The target is an acyl dehydratase with this sequence: MADDDPSSEVGGGRHPGMPVATVGDAAEASLRVTESTIDEFAALSGDENPIHLDESYAAETTFGGRVAHGMIAASVLSAAVAKLPGDIVYRAQDLSFERPVRPGDEVRATAEVVEELSGDRLRAETTARVDEAAVVTGGATVLSLPHGDGAADVQ

The starting binder is an antibody Fv, numbered sequentially along each chain: VH: QVQLVQSGAEVKKPGSSVKVSCKASGGTFSNYRLHWVRQAPGQGLEWMGGIVPEFDLADYNQRFKGRVTITADESTSTAYMELSSLRSEDTAVYYCAREEYDGLRPLGIIYWGQGTLVTVSS VL: DIVMTQTPLSLSVTPGQPASISCRSSQSLVNKYGQNSLHWYLQKPGQSPQLLIYFVSNRASGVPDRFSGSGSGTDFTLKISRVEAEDVGVYYCMQRYSSPATFGQGTKLEIK

The site comprises helical target residues between Pro50 and Glu60, the loop residues Asp54 and Thr61 to Gly64, and a second loop spanning Glu98 to Arg102. At the start, the light chain covers the helical part and Asp54, while the heavy chain meets the loops around Thr62 and Pro100. All structures and outcomes here are computed, and none has been checked by experiment.

## Step 1

Heavy-chain Asn31Ile + Leu57Phe + Ala58Thr + light-chain Ser37Val gives a predicted loss. In the parent sequence, heavy-chain Asn31 makes a backbone hydrogen bond to target Thr62, Leu57 and Ala58 lie by target Arg102, and light-chain Ser37 hydrogen-bonds to target Glu60. Valine lacks serine's hydroxyl, but the variant cannot be placed reliably, and no swap can be singled out.

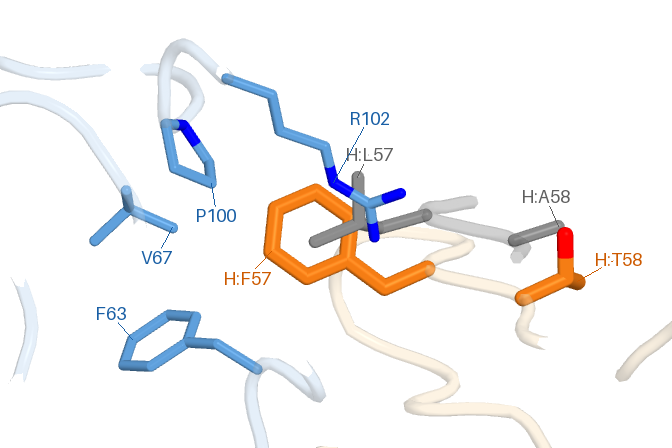
Heavy-chain Leu57Phe + Ala58Thr, with old side chains gray, new ones orange, and target Phe63, Val67, Pro100 and Arg102 blue. Dashes in these pictures mark polar contacts in a single prediction; the text counts only contacts that most of the models share.

## Step 2

Light-chain Lys32Tyr is expected to reduce affinity. The lysine rests against target Asp54, so its positive charge may suit that acidic neighbor, although the tyrosine variant's pose is uncertain.

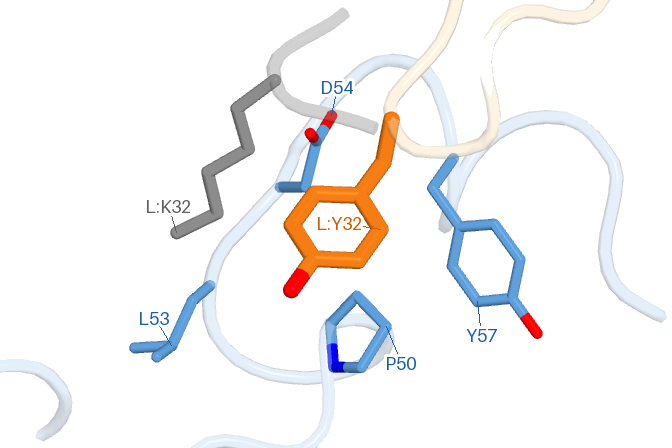
Light-chain Lys32Tyr beside target Pro50, Leu53, Asp54 and Tyr57.

## Step 3

Heavy-chain Asn31Tyr + Leu57Tyr yields a poorer predicted binder. Bulky rings replace the residues meeting target Thr62 and Arg102. They may fit badly, but no dependable model shows how.

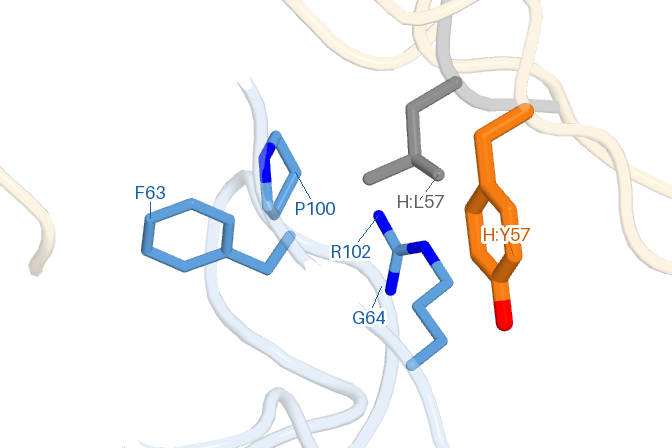
Heavy-chain Leu57Tyr beside target Phe63, Gly64, Pro100 and Arg102.

## Step 4

Heavy-chain Arg33Tyr + Ala58Pro brings a predicted loss. Arg33 lies against target Gly64, while Ala58 only grazes target Arg102. Proline could strain the binder's backbone, but the new contacts are unresolved and either swap may be responsible.

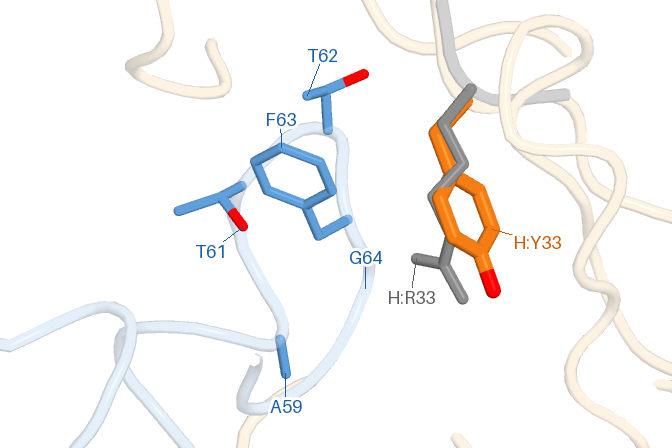
Heavy-chain Arg33Tyr, laid onto the earlier pose, beside target Ala59 and Thr61 to Gly64.

## Step 5

With heavy-chain Tyr101Asn + light-chain His39Lys + Arg96Lys + Tyr97Gln, the antibody is expected to be a weaker binder, so the starting design remains the parent sequence. The swaps replace tyrosines lying against target Thr61, Thr62 and Ser56, along with the histidine and arginine that bond to target Glu60. No trustworthy pose emerges, but positive charge alone seems not to compensate.

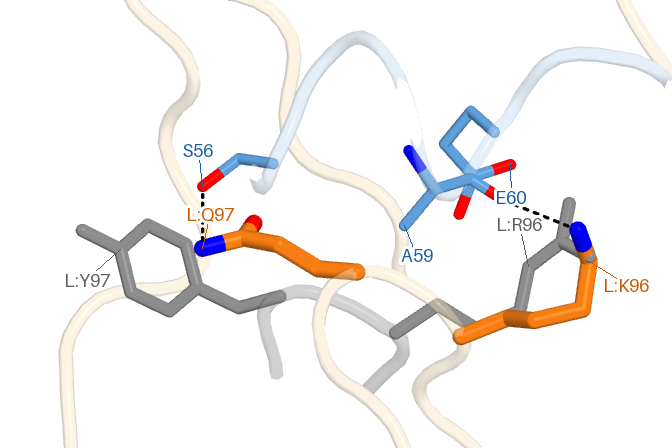
Light-chain Arg96Lys + Tyr97Gln beside target Ser56, Ala59 and Glu60.

## Step 6

Heavy-chain Leu57Trp gives a predicted gain and is carried forward. Leucine contacts target Arg102, whereas tryptophan also reaches target Phe63, Val67 and Pro100. Its broad ring probably helps by covering this largely nonpolar patch.

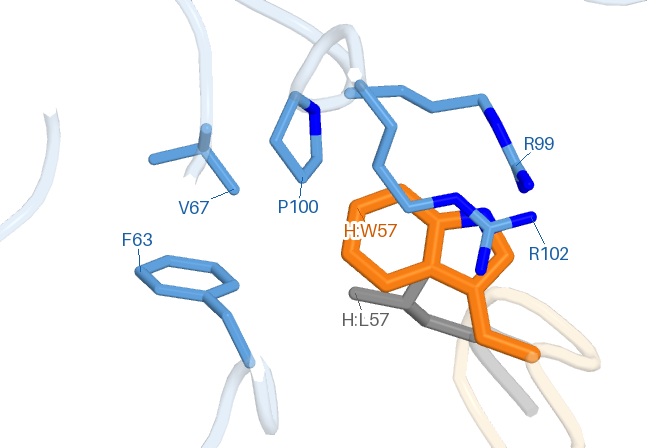
Heavy-chain Leu57Trp beside target Phe63, Val67, Pro100 and Arg102.

## Step 7

Light-chain Lys32Tyr + Gln35Glu leaves predicted affinity about level and is not kept. The tyrosine touches target Pro50 as well as Asp54, but the glutamate gives up glutamine's contact with target Tyr57. Heavy-chain Tyr101 also loses hydrogen bonds to the target backbone, while heavy-chain Glu54 gains a backbone bond to target Arg99. These changes may cancel.

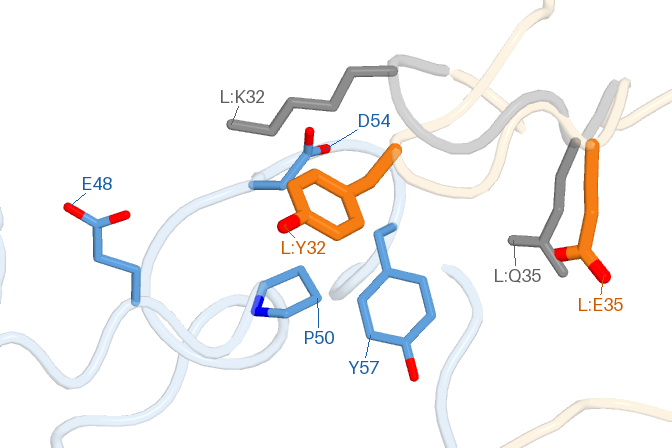
Light-chain Lys32Tyr + Gln35Glu beside target Pro50, Asp54 and Tyr57, with the old binder laid onto the new pose.

## Step 8

Heavy-chain Arg33Ser + light-chain Tyr97Val produces a large predicted loss. The arginine hydrogen-bonds to the backbone of target Ala59 and meets Gly64, while the tyrosine covers target Ser56. The shorter replacements plausibly cannot reach, though their placement is unknown.

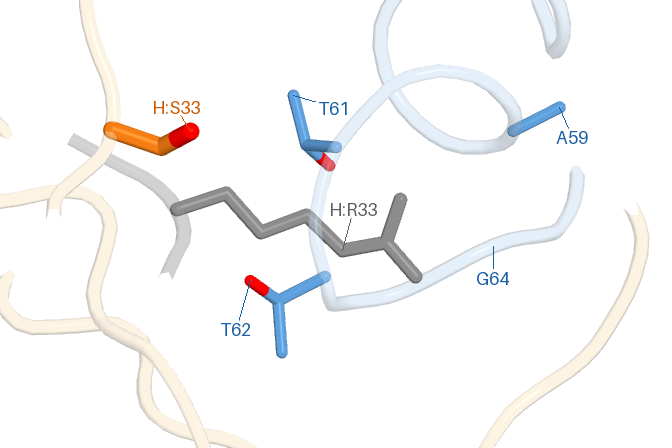
Heavy-chain Arg33Ser beside target Ala59, Thr61, Thr62 and Gly64.

## Step 9

Heavy-chain Pro106Gly + light-chain Tyr33Val is expected to enhance affinity, and both swaps enter the parent sequence. Proline's packing against target Glu60 becomes a hydrogen bond between backbones, perhaps because glycine is flexible and has an amide hydrogen. Heavy-chain Leu104 forms a similar bond with target Thr62. The valine keeps target Pro50 and trades Asp54 for Tyr57. Either swap could account for the gain.

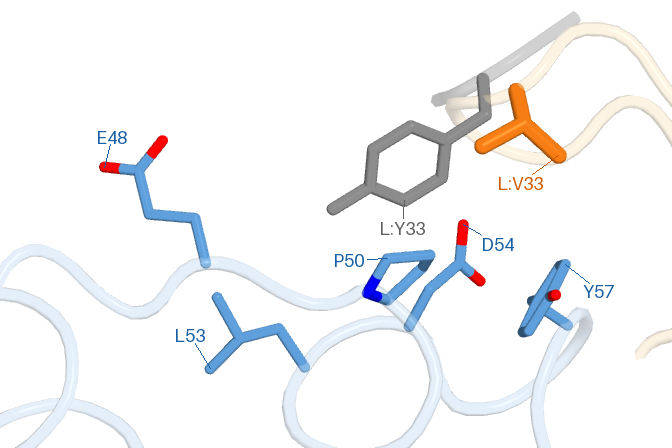
Light-chain Tyr33Val beside target Pro50, Leu53, Asp54 and Tyr57.

## Step 10

Heavy-chain Trp57Glu + light-chain Gln35Lys makes a much poorer predicted binder, with no reliable pose. The glutamine only brushes target Tyr57, so the likelier cause is replacing tryptophan with a carboxylate beside nonpolar target Phe63, Val67 and Pro100, despite the nearby Arg102.

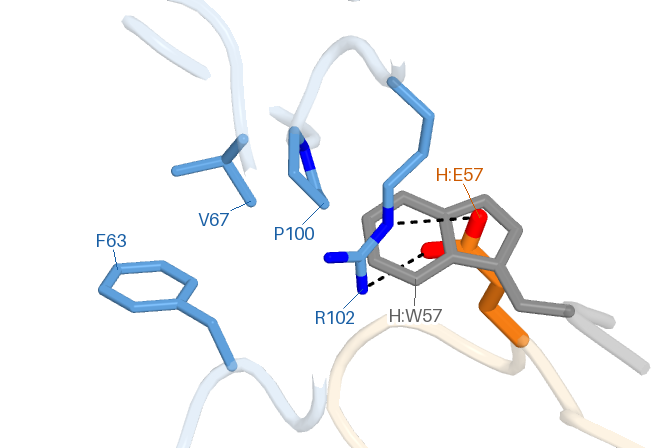
Heavy-chain Trp57Glu beside target Phe63, Val67, Pro100 and Arg102.

## Step 11

Heavy-chain Val52Asn yields a better predicted binder and is kept. Valine hardly meets target Thr62 and Phe63, whereas asparagine hydrogen-bonds to the Thr62 backbone. A small polar side chain apparently suits this loop edge.

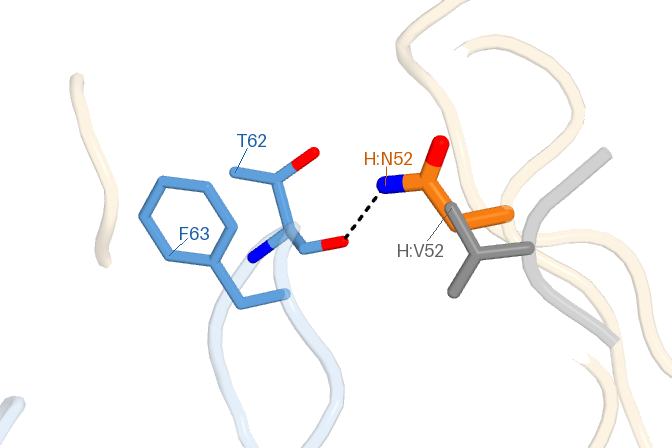
Heavy-chain Val52Asn beside target Thr62 and Phe63.

## Step 12

The variant with heavy-chain Arg33Tyr + Glu99Gln + Gly106Pro + light-chain Val33Gln is expected to be a stronger binder and becomes the parent sequence. Heavy-chain Gln99 hydrogen-bonds to target Glu60, where the former glutamate made little contact and may have been repelled. Light-chain Gln33 retains valine's packing and adds a hydrogen bond to target Asp54.

Heavy-chain Tyr33 covers target Thr62 and Gly64, as the arginine does in the previous design. At target Glu60, the restored proline exchanges a backbone bond for packing, light-chain Ser37 loses its hydrogen bond, and light-chain Arg96 loses its salt bridge. The credit belongs to the set as a whole.

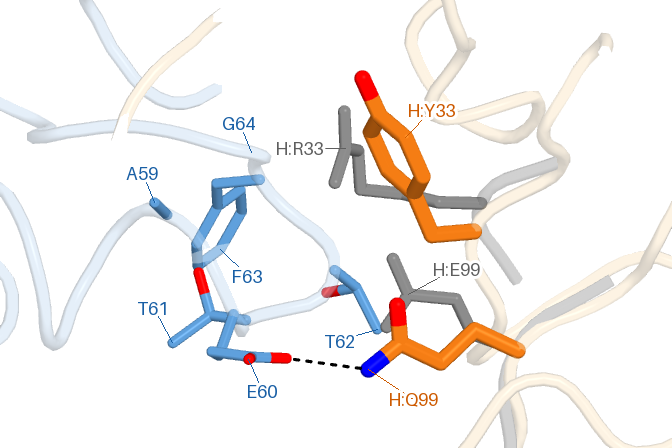
Heavy-chain Arg33Tyr + Glu99Gln beside target Ala59 to Gly64.

## Step 13

Heavy-chain Tyr101His + light-chain Asn31His is expected to reduce affinity sharply. The tyrosine lies along target Glu60 to Thr62 and hydrogen-bonds to the backbone of Glu60 and Thr61, while the smaller histidine touches only Thr62. Light-chain position 31 keeps its contacts with target Ser56 and Tyr57. This points to the heavy-chain swap, although light-chain Gln33 also loses a bond to target Asp54.

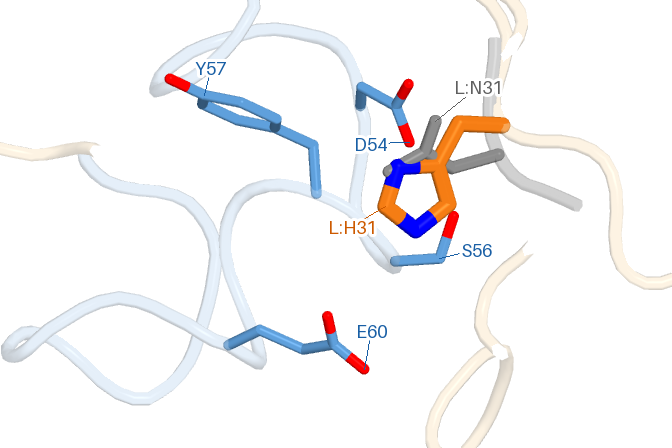
Light-chain Asn31His beside target Asp54, Ser56, Tyr57 and Glu60.

## Step 14

Heavy-chain Tyr32Ile + Trp57Leu brings a predicted gain, and both swaps are kept. Position 32 only skims target Thr62 before and after. Leucine gives up target Phe63 and Val67 but holds Pro100 and Arg102. That arginine gains a backbone hydrogen bond with heavy-chain Ala58 and a salt bridge with heavy-chain Asp59. In this background, those bonds may outweigh tryptophan's wider coverage, though neither swap is tested alone.

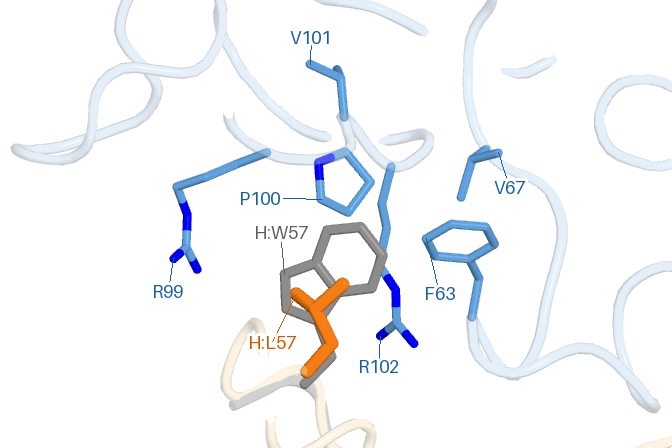
Heavy-chain Trp57Leu beside target Phe63, Val67, Pro100 and Arg102.

## Step 15

Heavy-chain Asn52Gly + light-chain Gln33Tyr gives a predicted loss. Glycine forfeits asparagine's hydrogen bond to the target Thr62 backbone. The tyrosine keeps target Pro50 but loses Tyr57 and the bonds to Asp54. Both swaps remove polar contacts, so both may contribute.

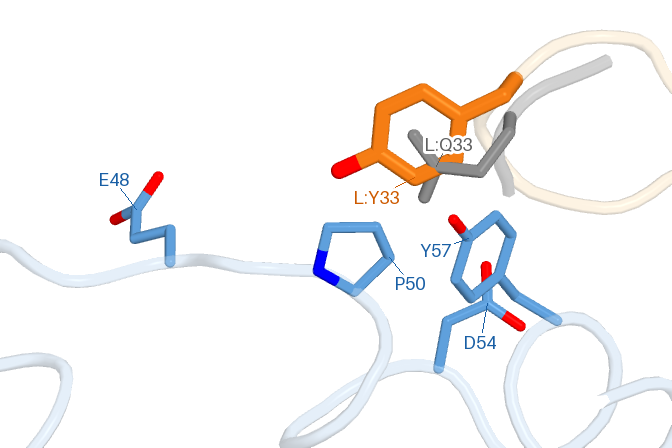
Light-chain Gln33Tyr beside target Glu48, Pro50, Asp54 and Tyr57.

## Step 16

Heavy-chain Ile32Met leaves predicted affinity essentially unchanged and is not adopted. Either residue merely grazes target Thr62, which probably explains the tolerance.

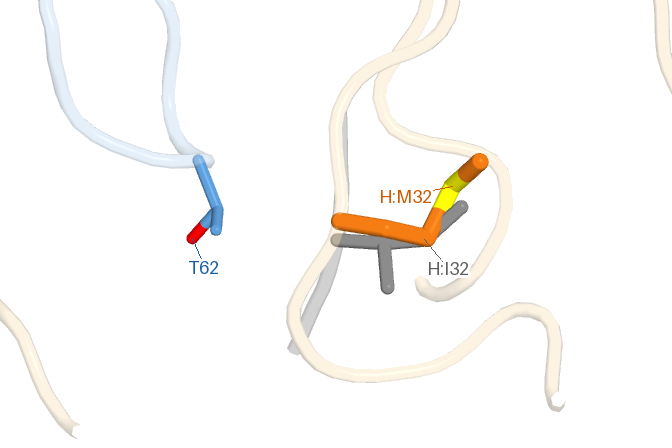
Heavy-chain Ile32Met beside target Thr62.

## The resulting design

The best design overall comes from step 14: VH: QVQLVQSGAEVKKPGSSVKVSCKASGGTFSNIYLHWVRQAPGQGLEWMGGINPEFDLADYNQRFKGRVTITADESTSTAYMELSSLRSEDTAVYYCARQEYDGLRPLGIIYWGQGTLVTVSS VL: DIVMTQTPLSLSVTPGQPASISCRSSQSLVNKQGQNSLHWYLQKPGQSPQLLIYFVSNRASGVPDRFSGSGSGTDFTLKISRVEAEDVGVYYCMQRYSSPATFGQGTKLEIK

It is a far better predicted binder than the start, with a confidently modelled interface. Its net swaps are heavy-chain Tyr32Ile + Arg33Tyr + Val52Asn + Glu99Gln + light-chain Tyr33Gln.

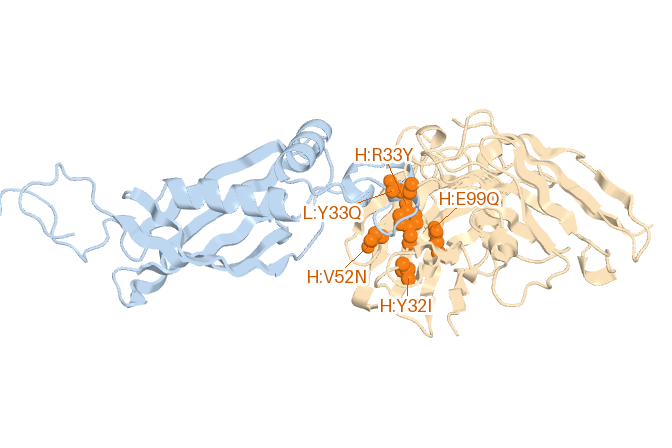
The final complex, with the target pale blue, the binder pale orange, and side chains that differ from the start as orange spheres.

Along target Glu60 to Gly64, the predictions favor long or aromatic side chains combined with neutral hydrogen-bonding groups. Heavy-chain Tyr101 and Tyr33 supply the packing, heavy-chain Asn52 bonds to the target backbone, and heavy-chain Gln99 and light-chain His39 bond to Glu60, with light-chain Arg96 alongside.

On one flank, they favor light-chain Gln33 as a polar partner for target Asp54, with light-chain Lys32 beside it and Tyr97 over target Ser56. On the other, they favor nonpolar cover for target Pro100 from heavy-chain Phe55 and, depending on background, leucine or tryptophan at 57, while heavy-chain Asp59 pairs with target Arg102.

The predictions argue most strongly against shrinking heavy-chain residues 33 or 101 and against an acid at heavy-chain 57, although each warning rests on combined swaps.